# Side-chain substitutions in a minibinder against bacteriophage Gp15

The target was the bacteriophage Gp15 protein.

Target sequence: MLNVLLEDMPEEYEGYRIDPDFRTGILISMCLSDPELNELEQRLVAVNLLFTDKIPPPEQAMSGISWFMNANNHDNYDGVKQSEVILMDYGVDQWRIYAAFMAQYHIDLNKVNMHWFIFRGLLDNLSECSFTDVMQLRQKKIPSYLSAKEKEEFKRKQKIFQLGKTGKVKEDDFTESEKARIAEFLKYANIKK

Starting binder: MDKEKQKKLRKIQIEVLKNADEVSEESLETLQKFAEEYKDDEELSFLISILLKRIEKKKKKKK

All structures and outcomes were computed rather than measured, each effect being judged by comparing predicted interfaces.

## The binder's third helix and its partner face

The first trial placed valine and tryptophan in place of the binder's Ile50 and Arg54, both in helix 3. Predicted binding was essentially unchanged. Val50 kept the contact with target Glu41 and added Leu37. Trp54 gave up the salt bridges to target Asp34 and Glu36, but hydrogen-bonded to Asp34 and lay against Glu36, Leu37 and Val45. New packing may have offset the lost charge pairing. The starting design remained the incumbent.

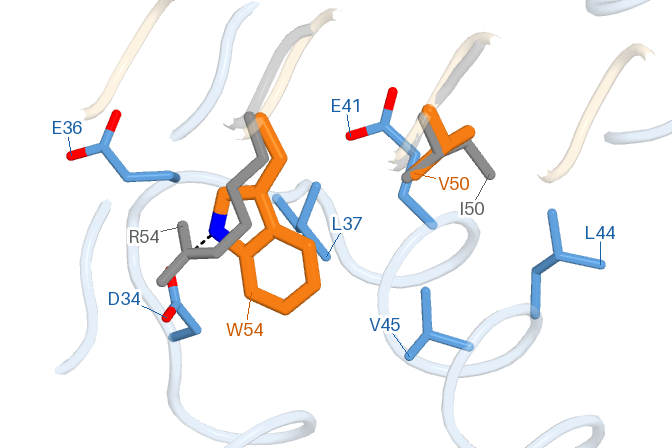
Trp54 and Val50 near target Asp34, Glu36, Leu37 and Glu41, with the old binder overlaid on the new pose; old side chains are gray, new ones orange and target residues blue. Throughout, dashed lines are the polar contacts of just the one model drawn; some don't hold up in repeat predictions, and the text doesn't count them.

The second trial put asparagine in place of Gln6 and alanine in place of Ile14 in helix 1, with aspartate for Phe46 and glutamine for Ile50 in helix 3. The modelled interface deteriorated, and the set was dropped. Ile14, Phe46 and Ile50 had rested on target Leu27, Leu44 and Glu41, respectively. Loss of nonpolar surface is a plausible cause, but the variant could not be placed reliably on the target.

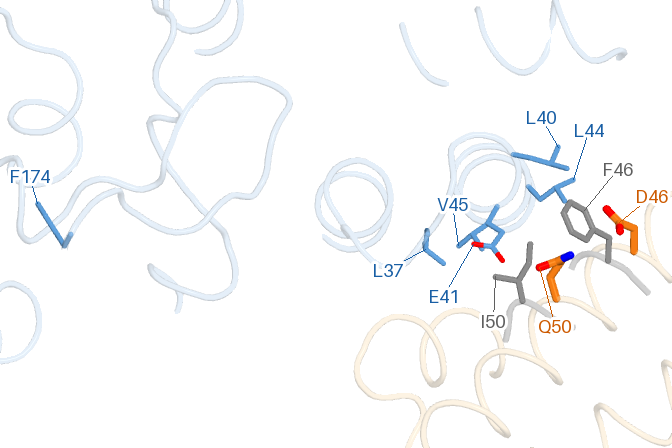
Gln50 and Asp46 with target Leu40, Glu41, Leu44 and Val45.

## Helix 1 and the target loops around Asp19 and Asp53

Valine in place of Arg10 in helix 1, together with leucine in place of Glu42 in helix 3, was disfavored by the calculation and discarded. Arg10 had formed a salt bridge with target Asp19 and hydrogen bonds to the backbone of Asn48 and Leu49, whereas Glu42 only grazed target Arg181. A valine side chain can supply neither polar interaction, although the new binding geometry was too uncertain to interpret.

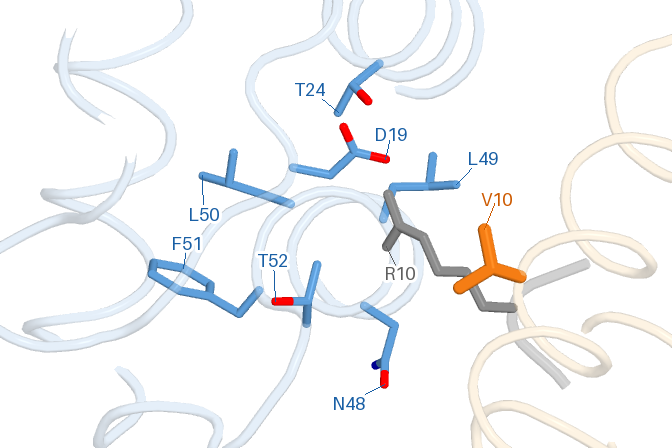
Valine in place of Arg10, with target Asp19, Asn48 and Leu49.

The next trial combined methionine in place of Arg10 with histidine in place of Leu47 in helix 3. Predicted binding was weaker, and the incumbent stood. Again no dependable arrangement emerged. Methionine approaches arginine's length but lacks its charge, while histidine brought polarity to a position that had touched target Leu44, Val45 and Asn48. Either substitution could have been responsible.

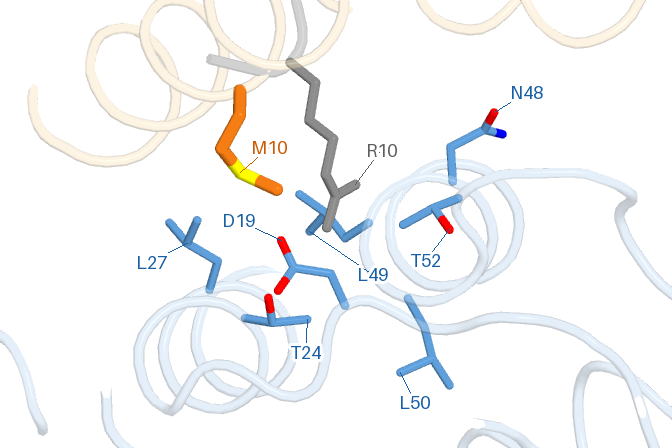
Methionine in place of Arg10, with target Asp19, Leu27, Asn48 and Leu49.

With arginine in place of both Gln6 in helix 1 and Lys53 in helix 3, the modelled interface improved greatly, and this design became the incumbent. Gln6 had only brushed target Thr52 and Asp53; the longer Arg6 hydrogen-bonded to the Asp53 backbone and lay against Ile55. The binder's Arg53 preserved lysine's salt bridge to target Glu41. The new contacts point to position 6, though neither substitution was tested alone.

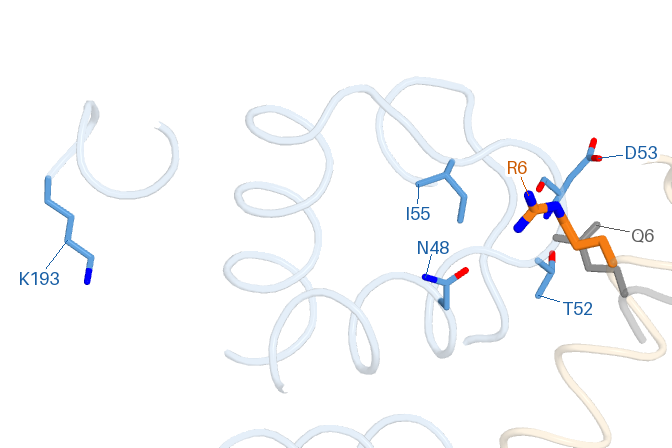
Arginine in place of Gln6, with target Asn48, Thr52, Asp53 and Ile55.

## The patch around target Leu40 and Leu44

Lysine in place of Glu22, in a binder loop, and methionine in place of Phe46 gave a design expected to be a stronger binder. Both were carried forward. Position 22 had no persistent target contact before or after. Met46 retained the ring's contacts with target Leu40 and Leu44, but not with Glu41. A flexible chain may suit these leucines, or the added positive charge may complement this acidic face; the contacts do not settle the matter.

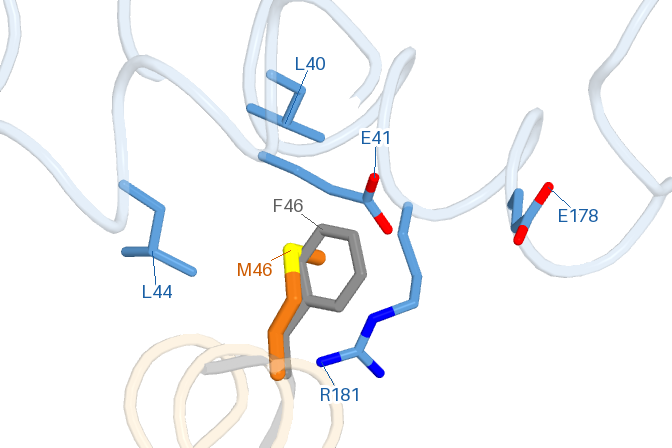
Methionine in place of Phe46, with target Leu40, Glu41, Leu44 and Arg181.

## Helix 1 across target Leu27, Val45 and Leu49

In helix 1, glutamate in place of Lys3 and alanine in place of Leu17 made predicted binding much weaker, so neither was kept. Position 3 exchanged a marginal contact with target Asp53 for one with target Arg17. Ala17 touched target Leu27 instead of Leu49. The small side chain probably left this nonpolar patch poorly covered, and the charge reversal may have added to the cost.

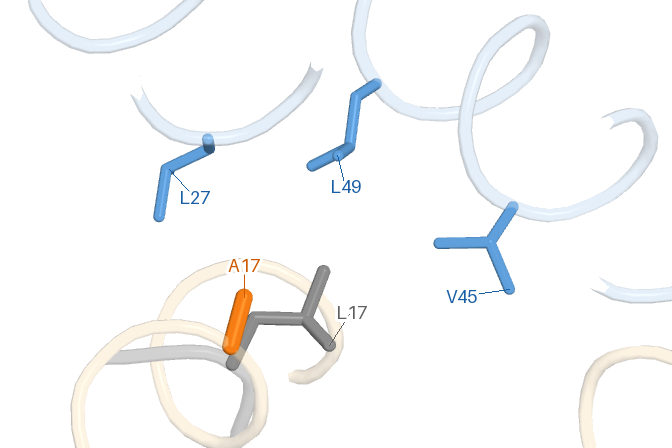
Alanine in place of Leu17, with target Leu27, Val45 and Leu49.

Methionine in place of Leu17, paired with alanine in place of the loop residue Asp21, was neither favored nor disfavored, and the incumbent was retained. Met17 rested on target Val45 rather than Leu49, apparently trading one hydrophobic contact for a comparable one. Position 21 formed no lasting contact in either design.

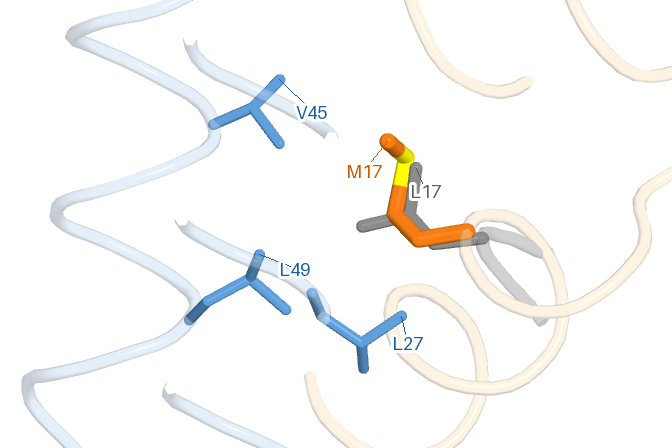
Methionine in place of Leu17, with target Leu27, Val45 and Leu49.

Another trial introduced arginine in place of Lys3, methionine for Ile14, phenylalanine for Leu17 and, in helix 3, lysine for Glu43. The result was expected to bind more weakly and was set aside. Met14 engaged target Leu27 and Leu49 more fully, and Phe17 moved to Leu37 and Val45, while positions 3 and 43 remained peripheral. Binder Arg6 stopped packing against target Asp53, but it had also done so in the preceding, neutral trial. The contacts offer no clear explanation.

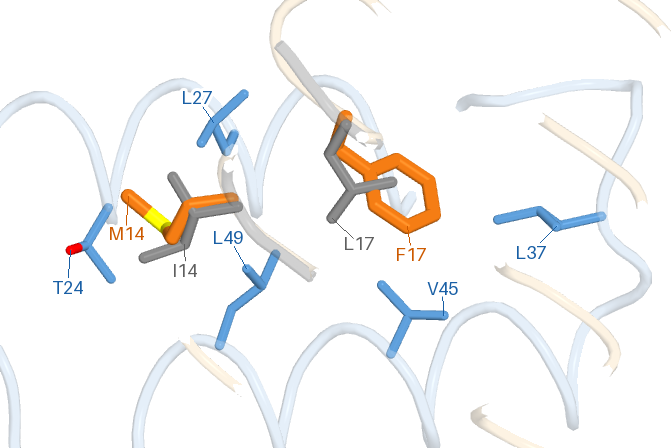
Phe17 and Met14 with target Leu27, Leu37, Val45 and Leu49.

Glycine in place of Gln13 and methionine in place of Leu17 were then combined with methionine for Ser49 and alanine for Lys62, both in helix 3. The calculation favored this design, which became the incumbent. Gly13 lost glutamine's hydrogen bond to the target Val45 backbone and most of its contact with Asn48 and Leu49. Met17 now spanned target Cys31 and Val45, and binder Arg6 gained a hydrogen bond to the Asn48 backbone. Positions 49 and 62 still lacked stable contacts. Since Met17 had brought no gain earlier, the room freed by glycine may have let helix 1 settle differently.

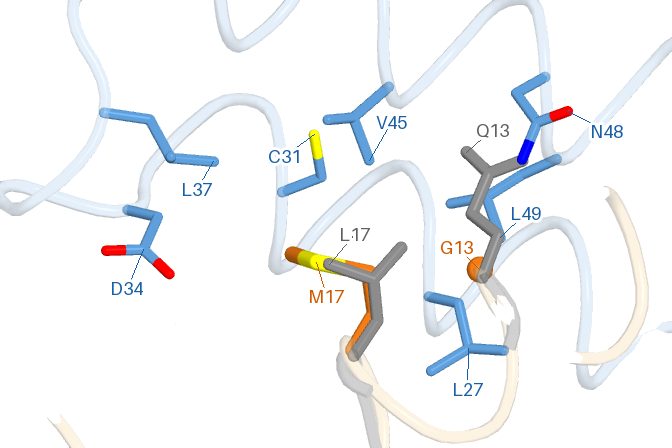
Met17 and Gly13 with target Cys31, Val45, Asn48 and Leu49.

## Target Phe185 and the acidic cluster of Asp34, Glu36 and Glu41

Proline in place of Glu43 and isoleucine in place of Lys58, both in helix 3, caused the modelled interface to deteriorate sharply and were rejected. Glu43 had lain against target Phe185, whereas Pro43 merely skimmed Leu44. Ile58 forfeited lysine's salt bridge to target Glu36. Proline, lacking a backbone amide hydrogen, may also have disturbed the helix.

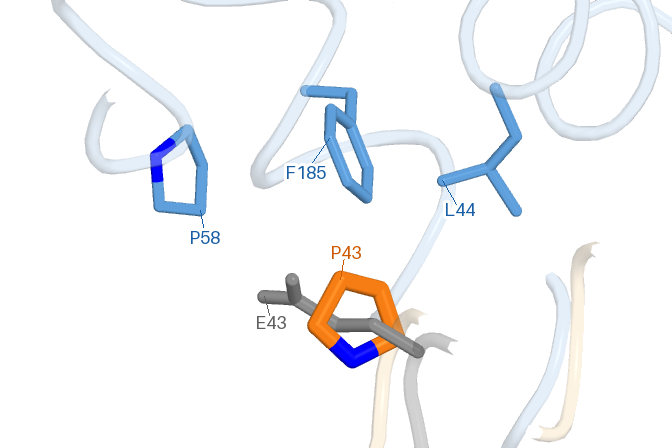
Proline in place of Glu43, with target Leu44, Pro58 and Phe185.

Arginine in place of Met17 was tried with glutamine for Glu42, phenylalanine for Glu43 and valine for Ser45. Predicted binding was far weaker, leaving the incumbent in place. The binder's Arg17 kept target Cys31 and formed a salt bridge to Asp34, but lost Val45. Phe43 left target Phe185 for Leu44 and Ile55, and positions 42 and 45 lost their faint contacts with Arg181. The new ion pair may not have repaid the cost of placing a charge on a nonpolar patch.

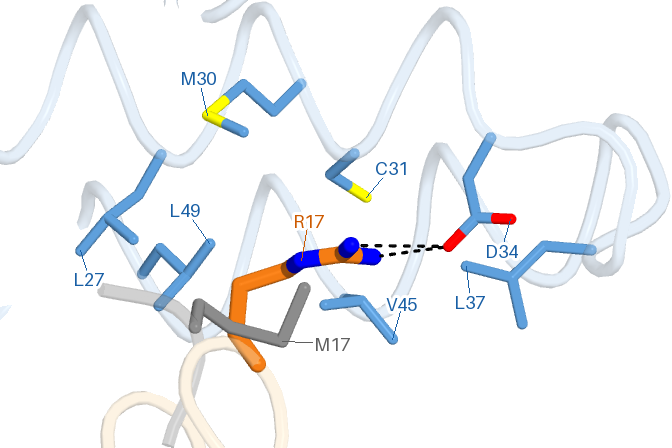
Arginine in place of Met17, with target Cys31, Asp34, Leu37 and Val45.

A design with histidine in place of Ile50 and serine in place of Arg54 was strongly disfavored and was not retained. His50 shifted from target Glu41 and Leu44 to Leu37 and Val45. Ser54 lost the salt bridge to Asp34 and, unlike the earlier tryptophan, offered no contact in exchange, which may explain part of the difference.

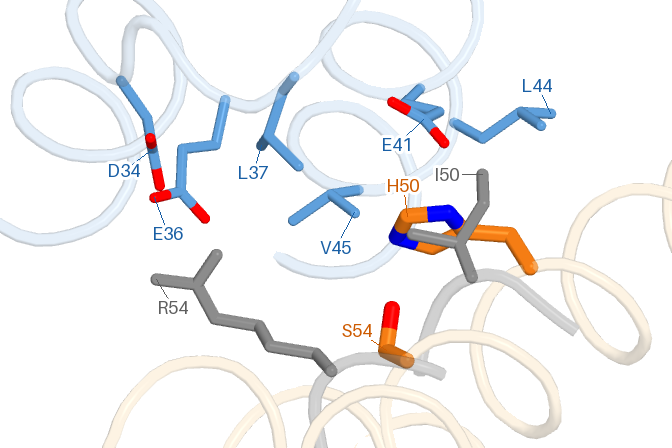
His50 and Ser54 with target Asp34, Leu37, Glu41, Leu44 and Val45.

When tyrosine stood in place of Arg53 and phenylalanine in place of Arg54, the modelled interface deteriorated, and the incumbent again remained. Their salt bridges to target Glu41 and Asp34 disappeared, as did that between binder Lys61 and target Glu36. Tyr53 scarcely reached target Arg181, and Phe54 rested on Leu37. Neutral rings probably compensated poorly, especially as phenylalanine cannot donate the hydrogen bond that tryptophan did.

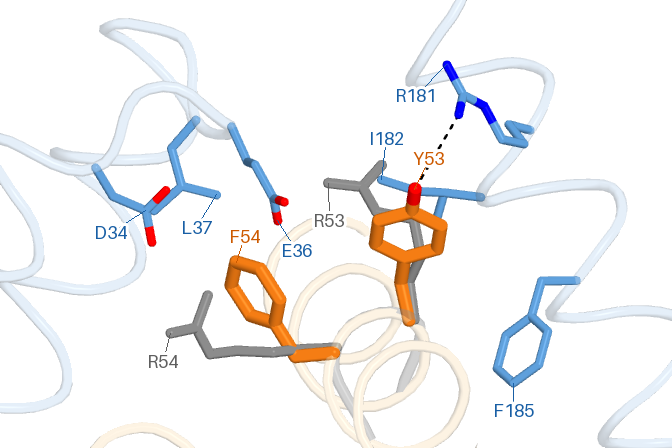
Tyr53 and Phe54 near target Asp34, Leu37 and Arg181, with the old binder overlaid on the new pose.

## The target backbone from Asn48 to Asp53

Asparagine in place of Arg6 and methionine in place of Leu9, both in helix 1, gave what was expected to be a much weaker binder, and neither was adopted. Arg6 had hydrogen-bonded to the backbone of target Asn48, Phe51 and Asp53 and to the Asn48 side chain, while packing against Asp53 and Ile55. The shorter Asn6 bonded only to the Thr52 backbone. Position 9 lost just a glancing contact with Asn48, so the arginine was probably the larger loss.

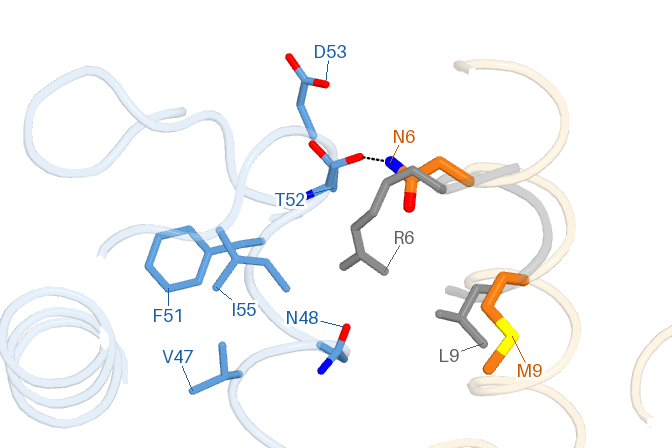
Asn6 and Met9 with target Asn48, Phe51, Thr52, Asp53 and Ile55.

## What the predictions favor against Gp15

The best design carried Arg6, Gly13, Met17, Lys22, Met46, Met49, Arg53 and Ala62. Its interface was modelled with confidence, and its predicted binding was far stronger than that of the starting binder.

Final binder: MDKEKRKKLRKIGIEVMKNADKVSEESLETLQKFAEEYKDDEELSMLIMILLRRIEKKKKKAK

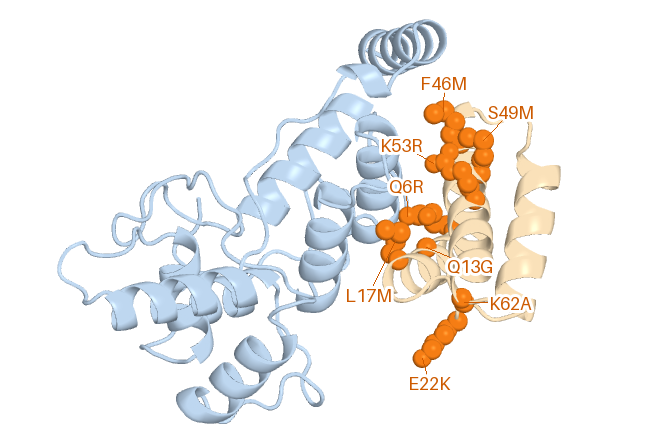
The final complex, with the target in pale blue, the binder in pale orange and side chains that differ from the start as orange spheres.

On the binder's helix 1, the predictions favor long, positively charged hydrogen-bond donors: Arg6 for the target backbone between Asn48 and Asp53, and Arg10 for target Asp19 and the Leu49 backbone. Binder position 17 suits an uncharged aliphatic chain, such as methionine against target Cys31 and Val45, with the neighboring Lys18 resting on target Leu27.

On helix 3, they favor nonpolar side chains at positions 46, 47 and 50, over the surface around target Leu44 and Val45, with Glu43 beside target Phe185. Basic residues follow: Arg53 for target Glu41, Arg54 for Asp34, and Lys58 and Lys61 for Glu36. Tryptophan at 54 was tolerated alongside Val50.

Because substitutions were always combined, the cautions are inferences. The calculations argue against removing Arg6 or Arg10, shrinking or charging position 17, making positions 46, 47 or 50 polar, placing proline at 43, and stripping positive charge from the face that meets the target's acidic cluster.